An antibody Fv against molybdopterin-guanine dinucleotide biosynthesis protein A

The binder covered a run of β-strands, together with neighbouring loops and helices, on bacterial molybdopterin-guanine dinucleotide biosynthesis protein A. This surface mixed exposed backbone and small hydrophobic side chains with charges of both signs. All structures and binding changes described here came from computation, and none was checked by experiment.

Target sequence: MLKDIVAVEPLADHRLRLRFEDGAEGVVALPDLVPFEGVFDPLRDPEVFRQVRVNADLGCIEWPSGADLDGDVLYARITGAKLPEFALEHMASTR

Starting Fv: VH: EVQLVESGGGLVQPGGSLRLSCAASGFTFGYLYTHWVRQAPGKGLEWVGLINEITGYTIYDPKFQDRATISADNSKNTAYLQMNSLRAEDTAVYYCARTNLNSLQYWGQGTLVTVSS VL: DIQMTQSPSSLSASVGDRVTITCRASRDIRYYLNWYQQKPGKAPKVLIYYADLLMEGVPSRFSGSGSGTDYTLTISSLQPEDFATYYCLQTYSDPLTFGQGTKVEIK

Predicted complex (target, then binder):
């Protein structure tokens, strides 16, 4: 059963603290998920990076630049679940 | 209140087998990885392996892979460690732990396994 | 497998001392390192996660630092309740591996 992301906190060094509706919490570094390219390139700037918010309707976190990251992928990352390689390849580029 | 309780420890003969249980309660969130960690008397912590309780996916330290099996029964909110071909060096306190915040945040009290003739 | 080399193996210190414990990973672990405290007869307790983030309820005299392969736990002013054994754990790559531990003893 997929869990909704309910909170995101931007931290130093492009890190994100995440909390999910089931109480699971974890930290990820953005560069470990996606390269700083395309819609993610503006996030190199810490001031832009800090503008992240939860989009509860879509179940994701998003930035004003148009970048977003899927809550399901984030949940799998912080709980230690492995994703199929094709799901990882589609995480950022298919949006 | 979050709790993990191990059970199934005790005295076992060399060459024997053991099945440990890790019963979880008080969690308000979904499935997390459950880990088994052991500690021989007076020694350091040693990671044995883990299970993802949703998918059944398991990982073991290679030194245990041919004689340890980790499983889970989600209807009982319980994970298990089966160890076979026990030797004296397997004498240890065995802990279960659950992940949160990129860490082993929740631990049981441990259960002692003694392998002795 | 990633090897974790923790030093020192033991140290003696007095209340009020600054204590520094280090862990070195055999390759880059990208901040995926935890610090645990264990007292005799008790399960370990996480102090620091993701290299430098303090677990809620842990006193601010504890801090973590480091990057790449080299990580440090610091206790700025040792208290009586801090005499314990400390372990690092890397969570970057399977299998997860602990350092061998550092016993902090009263001088």
């Amino acid at each position: 059963m997929l869990k909704d992301i309910v909170a995101v906190e931007p931290l130093a060094d492009h890190r994100l603290r995440l909390r999910f509706e089931d109480g699971a919490e974890g930290v990820v570094a953005l560069p470990d998920l996606v390269p700083f390219e395309g819609v993610f390139d503006p996030l190199r700037d810490p001031e832009v990076f800090r503008q992240v918010r939860v989009n509860a309707d879509l179940g994701c976190i998003e930035w004003p630049s148009g970048a977003d990251l899927d809550g399901d992928v984030l949940y799998a990352r912080i709980t230690g679940a492995k994703l199929p390689e094709f799901a990882l390849e589609h995480m950022a580029s298919t949006r | 209140e979050v709790q993990l309780v191990e059970s199934g420890g005790g005295l076992v003969q060399p060459g024997g087998s053991l099945r440990l249980s890790c019963a979880a309660s008080g969690f308000t969130f979904g499935y997390l990885y459950t880990h088994w960690v052991r500690q021989a008397p007076g020694k350091g912590l040693e990671w044995v392996g883990l299970i993802n309780e949703i998918t059944g996916y398991t990982i073991y330290d290679p030194k245990f892979q041919d004689r340890a099996t980790i499983s889970a029964d989600n209807s009982k909110n319980t994970a298990y460690l089966q160890m076979n071909s026990l030797r004296a060096e397997d004498t240890a306190v065995y802990y279960c732990a659950r992940t949160n915040l990129n860490s082993l945040q929740y631990w049981g009290q441990g259960t002692l396994v003694t392998v002795s003739s | 497998d990633i090897q974790m080399t923790q030093s020192p193996s033991s140290l003696s210190a007095s209340v009020g001392d600054r204590v520094t414990i280090t862990c070195r990973a055999s390759r880059d672990i990208r901040y995926y390192l935890n610090w645990y405290q264990q007292k005799p007869g008790k399960a370990p307790k996480v102090l620091i996660y993701y290299a430098d983030l303090l677990m809620e309820g842990v006193p601010s005299r504890f801090s973590g630092s480091g990057s790449g392969t080299d990580y440090t736990l610091t206790i700025s002013s040792l208290q009586p309740e801090d005499f314990a054994t400390y372990y690092c754990l890397q969570t970057y790559s399977d299998p997860l591996t602990f350092g061998q531990g550092t016993k902090v003893e009263i001088k």

HC and LC mark the binder's heavy and light chains, each numbered sequentially rather than by an antibody convention. At the start, CDR-H3 lay along target Glu25 to Val27, CDR-H1 reached target Asp22 and Gly80, and the light chain met target Arg15, Arg17 and Asp32. Each trial made one substitution in the parent sequence, meaning the best design up to that point.

For HC phenylalanine 29 to arginine, predicted binding to the target was lower. In CDR-H1, the phenylalanine had rested on target Asp22 and Gly23 and shared a backbone hydrogen bond with Asp22. The variant could not be placed reliably on the target. A nearby acid might seem to invite arginine, but a flexible, charged chain was probably a poor replacement for the ring.

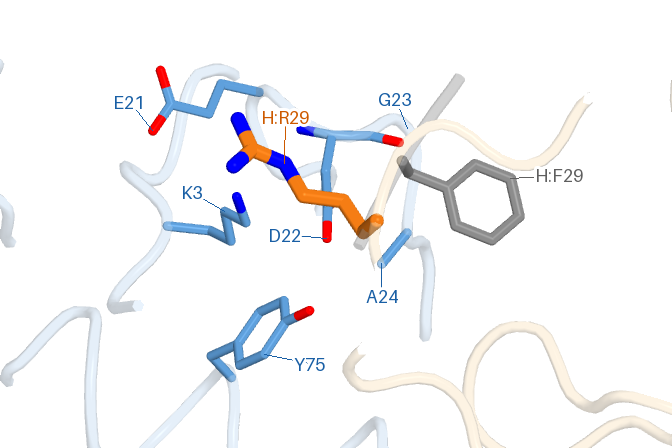
HC phenylalanine 29 to arginine, overlaid on the parent pose near target Asp22 and Gly23, with the old side chain gray, the new one orange and target residues blue. Each close-up shows one of several predicted models, with close polar atoms joined by dashes; the text counts only contacts that most of the models share.

Versus the parent sequence, HC tyrosine 57 to glutamate was predicted to bind worse. This CDR-H2 tyrosine had made no consistent contact with the target, and the variant had no dependable pose. The contacts did not explain the loss.

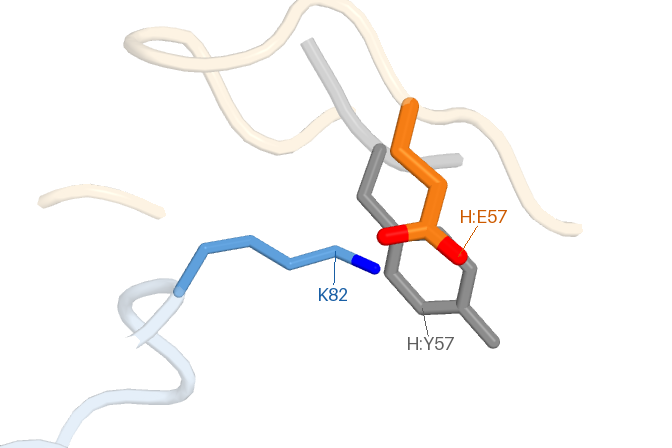
HC tyrosine 57 to glutamate, with target Lys82.

Changing HC asparagine 52 to methionine lowered the modelled affinity. The asparagine, also in CDR-H2, had only grazed target Ala81, and the variant's placement was uncertain. Methionine lacks the amide's hydrogen-bonding groups, which may have mattered beside a loop with exposed backbone.

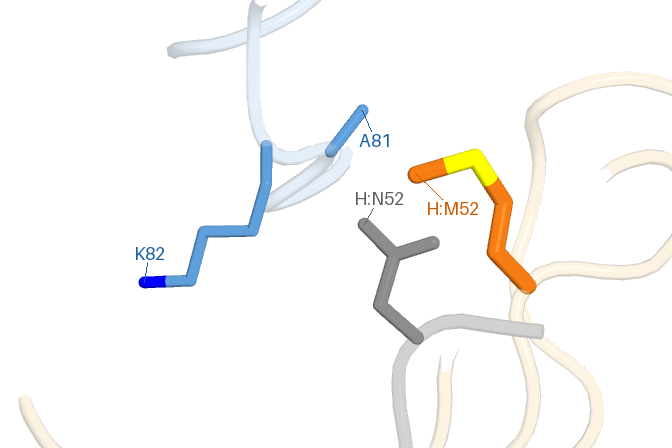
HC asparagine 52 to methionine, with target Ala81 and Lys82.

The computed change in binding for LC arginine 30 to lysine was a decrease. The CDR-L1 arginine had formed a salt bridge with target Asp32, and no convincing complex emerged with lysine. Since the charge was kept, the bridge probably relied on arginine's longer reach or its ability to engage both carboxylate oxygens.

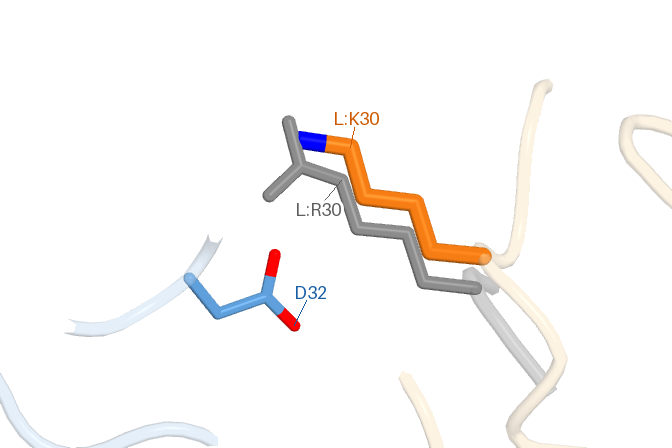
LC arginine 30 to lysine, with target Asp32.

For LC leucine 53 to tyrosine, binding was expected to be weaker. In CDR-L2, the leucine had sat against target Leu11 and Val27, a small hydrophobic patch. The variant found no reliable pose, suggesting that a long, flat ring fitted this patch less well than a compact branched chain.

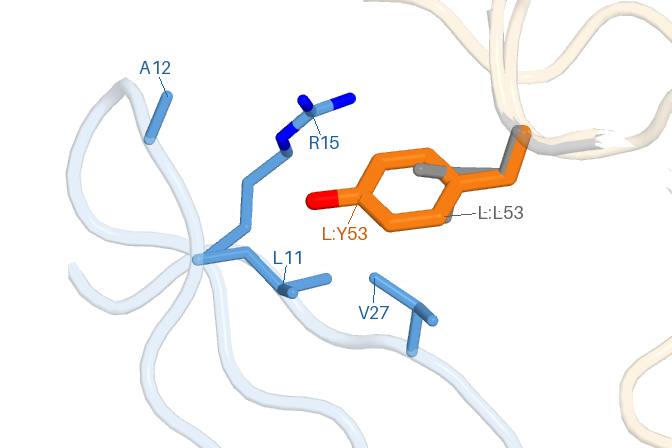
LC leucine 53 to tyrosine, overlaid on the parent pose near target Leu11 and Val27.

Compared with the parent sequence, HC phenylalanine 29 to tyrosine bound worse in the prediction. Only a hydroxyl was added to the ring beside target Asp22 and Gly23, yet the pose became uncertain. Arginine and tyrosine were both more polar than phenylalanine, so the position may have needed a nonpolar group, perhaps to support the loop itself.

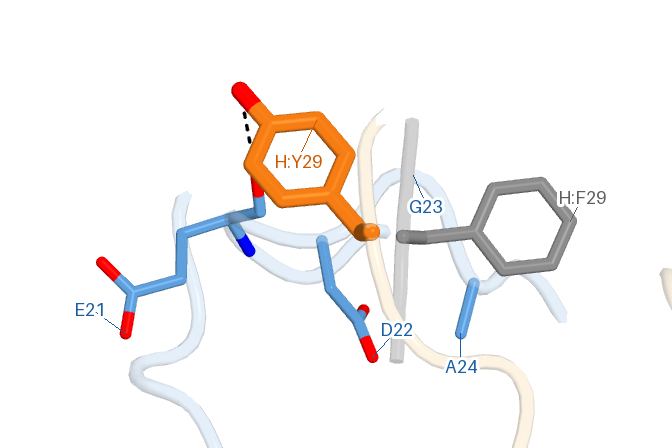
HC phenylalanine 29 to tyrosine, with target Glu21 to Ala24.

Taking LC leucine 33 to phenylalanine raised the predicted affinity. Neither residue made consistent contact with the target, and elsewhere HC Asn100 stopped packing against target Glu25, so the contacts did not account for the gain. This position at the end of CDR-L1 usually faces into the domain, where a larger side chain could have adjusted the nearby loops. The variant became the parent sequence.

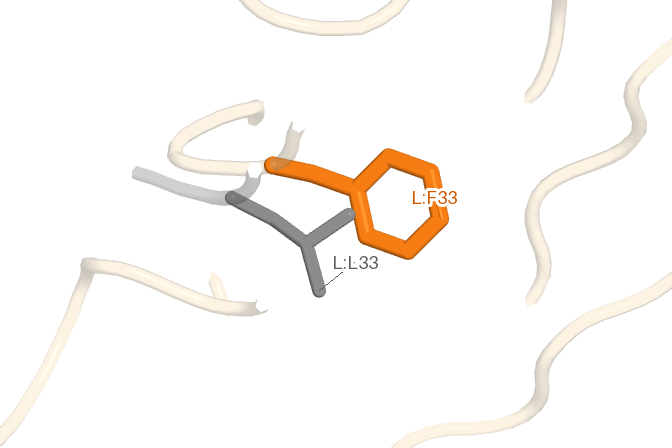
LC leucine 33 to phenylalanine, with no target residue near enough to be drawn.

The modelled effect of HC leucine 101 to phenylalanine was a large decrease in binding. This CDR-H3 leucine had packed against target Glu25 while their backbones shared a hydrogen bond. The variant could not be positioned with confidence. Backbone pairing needs a close approach, which a rigid ring may have obstructed.

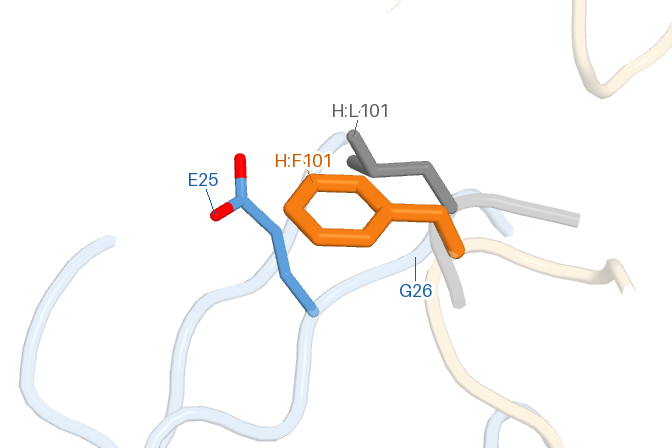
HC leucine 101 to phenylalanine, with target Glu25 and Gly26.

For LC leucine 53 to phenylalanine, predicted binding was much lower. In this parent the leucine had rested on target Leu11, and the variant had no trustworthy pose. Phenylalanine carries no hydroxyl, so the earlier loss with tyrosine was unlikely to reflect polarity alone.

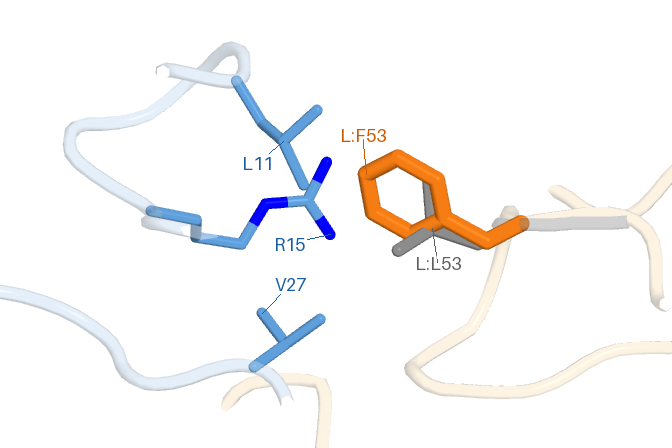
LC leucine 53 to phenylalanine, overlaid on the parent pose near target Leu11, Arg15 and Val27.

Versus the parent sequence, LC tyrosine 50 to lysine was computed to bind far worse. The CDR-L2 tyrosine had lain against target Arg15 and Val27, with a backbone hydrogen bond to Arg15. No settled pose replaced that arrangement. Lysine removed the flat packing surface and would have brought a positive charge close to the arginine.

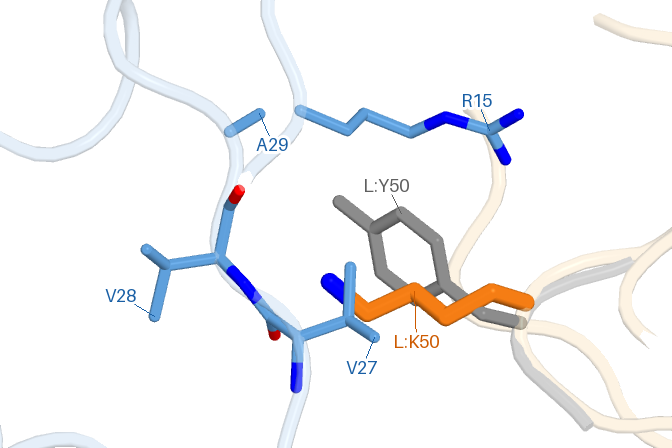
LC tyrosine 50 to lysine, overlaid on the parent pose near target Arg15 and Val27 to Ala29.

Switching LC aspartate 52 to tryptophan sharply reduced the expected affinity. The aspartate had made a salt bridge from CDR-L2 to target Arg15, and the variant's placement was unreliable. Tryptophan can stack on arginine, but here the lost charge pair and added bulk apparently outweighed any such benefit.

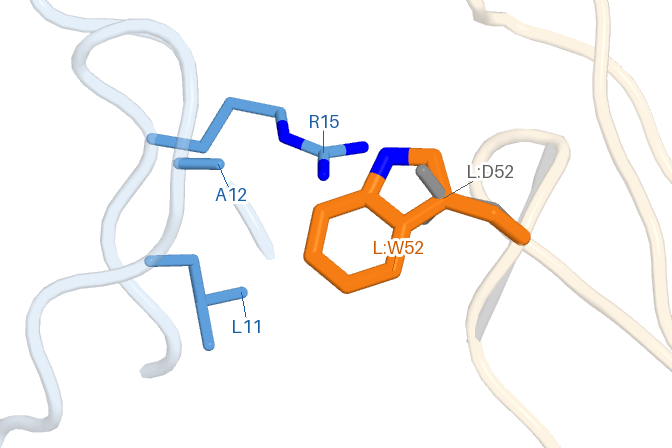
LC aspartate 52 to tryptophan, overlaid on the parent pose near target Leu11, Ala12 and Arg15.

The predicted change for HC asparagine 102 to aspartate was a steep drop in binding. This CDR-H3 asparagine had packed on target Val27 and hydrogen-bonded to its backbone, whereas the variant gave no dependable complex. Aspartate has nearly the same shape but cannot donate a side-chain hydrogen bond, and its charge was probably costly to bury against the strand.

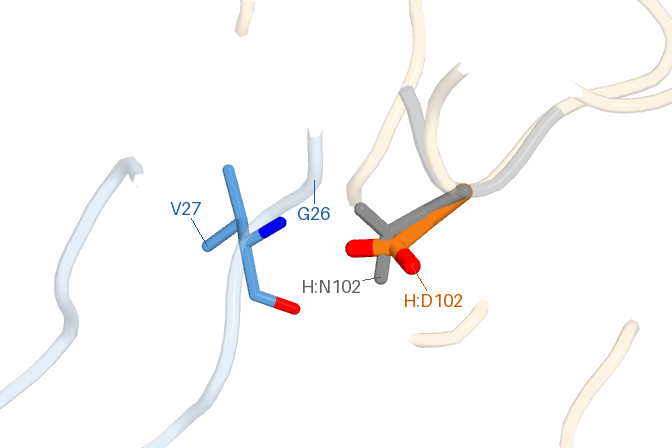
HC asparagine 102 to aspartate, overlaid on the parent pose near target Gly26 and Val27.

For LC leucine 53 to methionine, modelled binding was far lower. The leucine's contact with target Leu11 again gave way to an uncertain pose. With two rings and a flexible unbranched chain all predicted to be weaker, the patch seemed to favor leucine's particular shape over hydrophobicity in general.

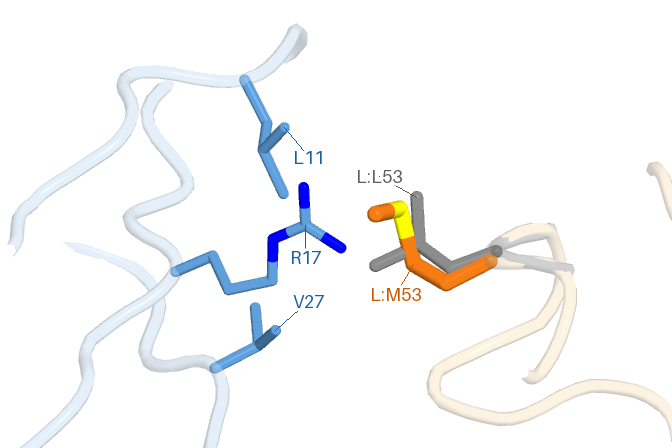
LC leucine 53 to methionine, overlaid on the parent pose near target Leu11, Arg17 and Val27.

Against the parent sequence, LC tyrosine 50 to tryptophan was predicted to bind much worse. The variant could not be placed reliably, although it kept an aromatic ring to offer target Arg15 and Val27. Taken with the lysine result, this suggested a space suited to tyrosine's size and shape.

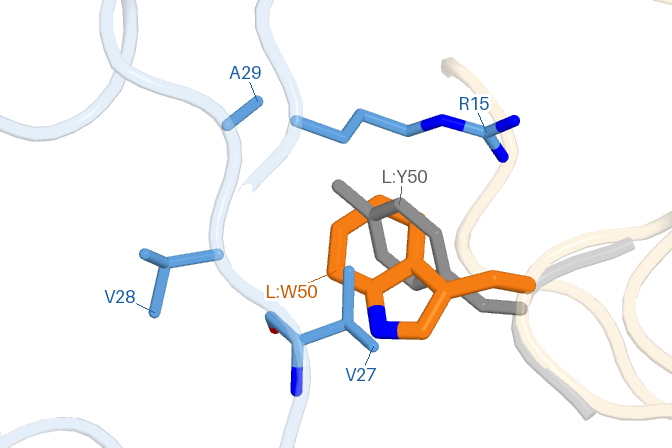
LC tyrosine 50 to tryptophan, overlaid on the parent pose near target Arg15 and Val27 to Ala29.

Changing HC asparagine 52 to glutamine increased the computed affinity. In this parent the asparagine had hydrogen-bonded to the backbone of target Gly80, and the longer glutamine reached that of Thr79 instead. HC Tyr33 also gained a bond to the Thr79 backbone, HC Asn100 gained one to the backbone of target Gly23, and HC Leu32 met target Ala24, while HC Phe29 lost its packing on target Asp22 and Gly23. The heavy chain appeared to have reseated. Methionine, similar in length, had done worse in an earlier parent, which pointed to the amide as the useful feature. Glutamine was carried forward.

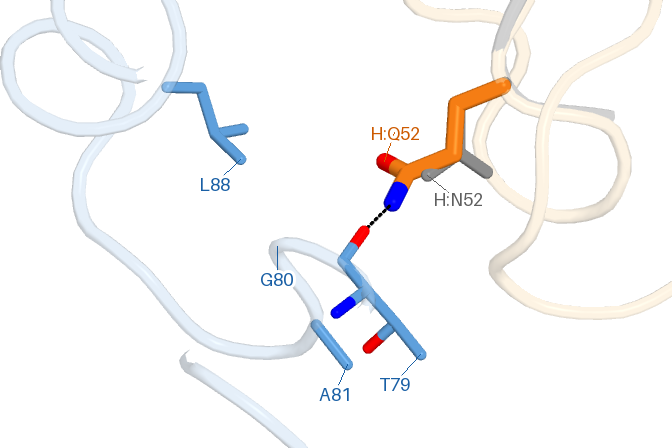
HC asparagine 52 to glutamine, with the old binder overlaid on the new pose near target Thr79, Gly80 and Ala81.

The predicted change in binding for LC tyrosine 32 to aspartate was an increase. This CDR-L1 tyrosine had hydrogen-bonded to target Asp32 at the start, but in this parent it lay on target Ser93. The aspartate merely brushed target Ala92. Meanwhile LC Tyr31 gained packing on target Arg15 and Ala29, and LC Tyr50 on target Val28. Removing the ring may have let these neighbours settle against the strands, and the substitution was kept.

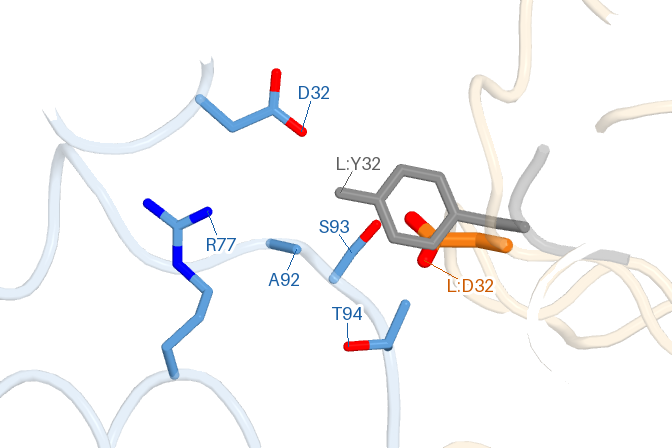
LC tyrosine 32 to aspartate, with target Asp32, Arg77, Ala92 and Ser93.

For LC tyrosine 49 to leucine, binding was expected to be much weaker. This framework tyrosine, just ahead of CDR-L2, had hydrogen-bonded to target Arg17. The variant had no reliable pose, probably because leucine offered neither the hydroxyl nor the reach for that bond.

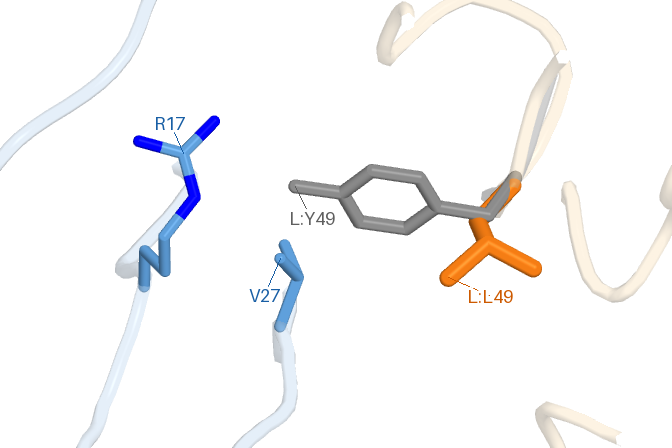
LC tyrosine 49 to leucine, overlaid on the parent pose near target Arg17 and Val27.

Versus the parent sequence, HC tyrosine 33 to proline was predicted to bind better. The CDR-H1 tyrosine had packed on target Gly80 and Arg95 and hydrogen-bonded to the Gly80 backbone, while proline only skimmed target Thr79. LC Asp52 also came close to the like charge of target Asp13. These contacts did not explain the improvement, though proline may have stiffened the loop or relieved crowding. The substitution was retained.

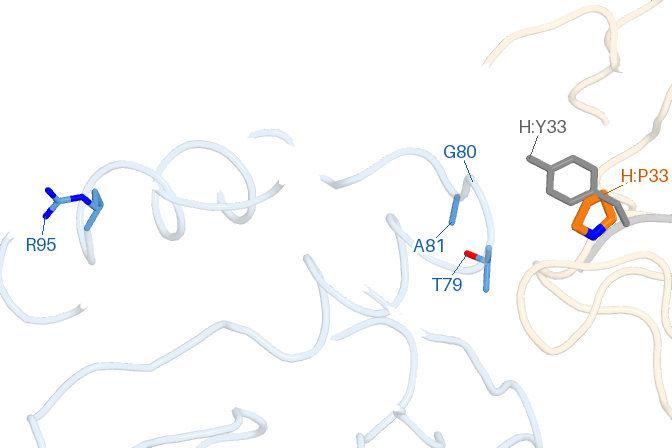
HC tyrosine 33 to proline, with target Thr79, Gly80, Ala81 and Arg95.

The best design overall combined LC Phe33, HC Gln52, LC Asp32 and HC Pro33. It was predicted to bind far better than the starting Fv, with a confidently modelled interface.

Final Fv: VH: EVQLVESGGGLVQPGGSLRLSCAASGFTFGYLPTHWVRQAPGKGLEWVGLIQEITGYTIYDPKFQDRATISADNSKNTAYLQMNSLRAEDTAVYYCARTNLNSLQYWGQGTLVTVSS VL: DIQMTQSPSSLSASVGDRVTITCRASRDIRYDFNWYQQKPGKAPKVLIYYADLLMEGVPSRFSGSGSGTDYTLTISSLQPEDFATYYCLQTYSDPLTFGQGTKVEIK

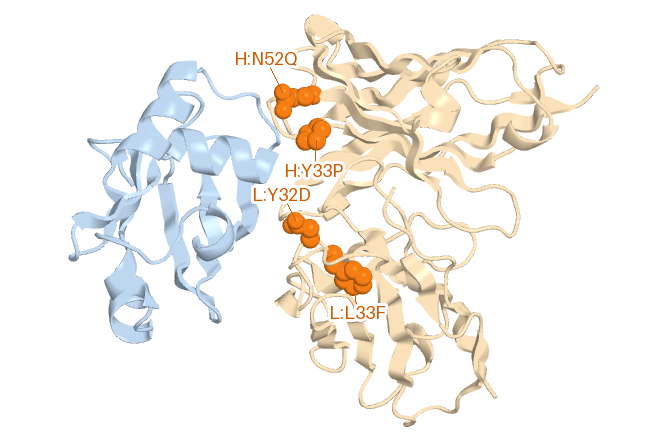
The whole final complex, with the target pale blue, the binder pale orange and side chains that differ from the start as orange spheres.

The predictions favored a binder anchored on the target strand from Gly23 to Ala29. HC Asn100, Leu101 and Asn102 hydrogen-bonded to its backbone, with leucine preferred over a ring at 101 and a neutral amide over an acid at 102. On the light chain, they favored leucine at 53 against target Leu11 and Val27, tyrosine at 50 across target Arg15, Val27 and Val28, and tyrosine at 49 for target Arg17. Salt bridges called for arginine at LC 30 opposite target Asp32 and aspartate at LC 52 opposite target Arg15, despite the nearby Asp13. Further packing came from LC Tyr31 on target Arg15 and Ala29, HC Tyr31 on target Leu2, Tyr75, Thr79 and Ala81, HC Leu32 on target Ala24 and Thr79, and HC Tyr57 on target Lys82.

The predictions argued against enlarging the central contacts, removing the partners of the target's charged residues, or making HC Phe29 more polar, and even conservative substitutions were costly at these positions. They favored changes at the margins and behind the loops: a longer amide at HC 52, smaller residues at HC 33 and LC 32, and a larger hydrophobic one at LC 33.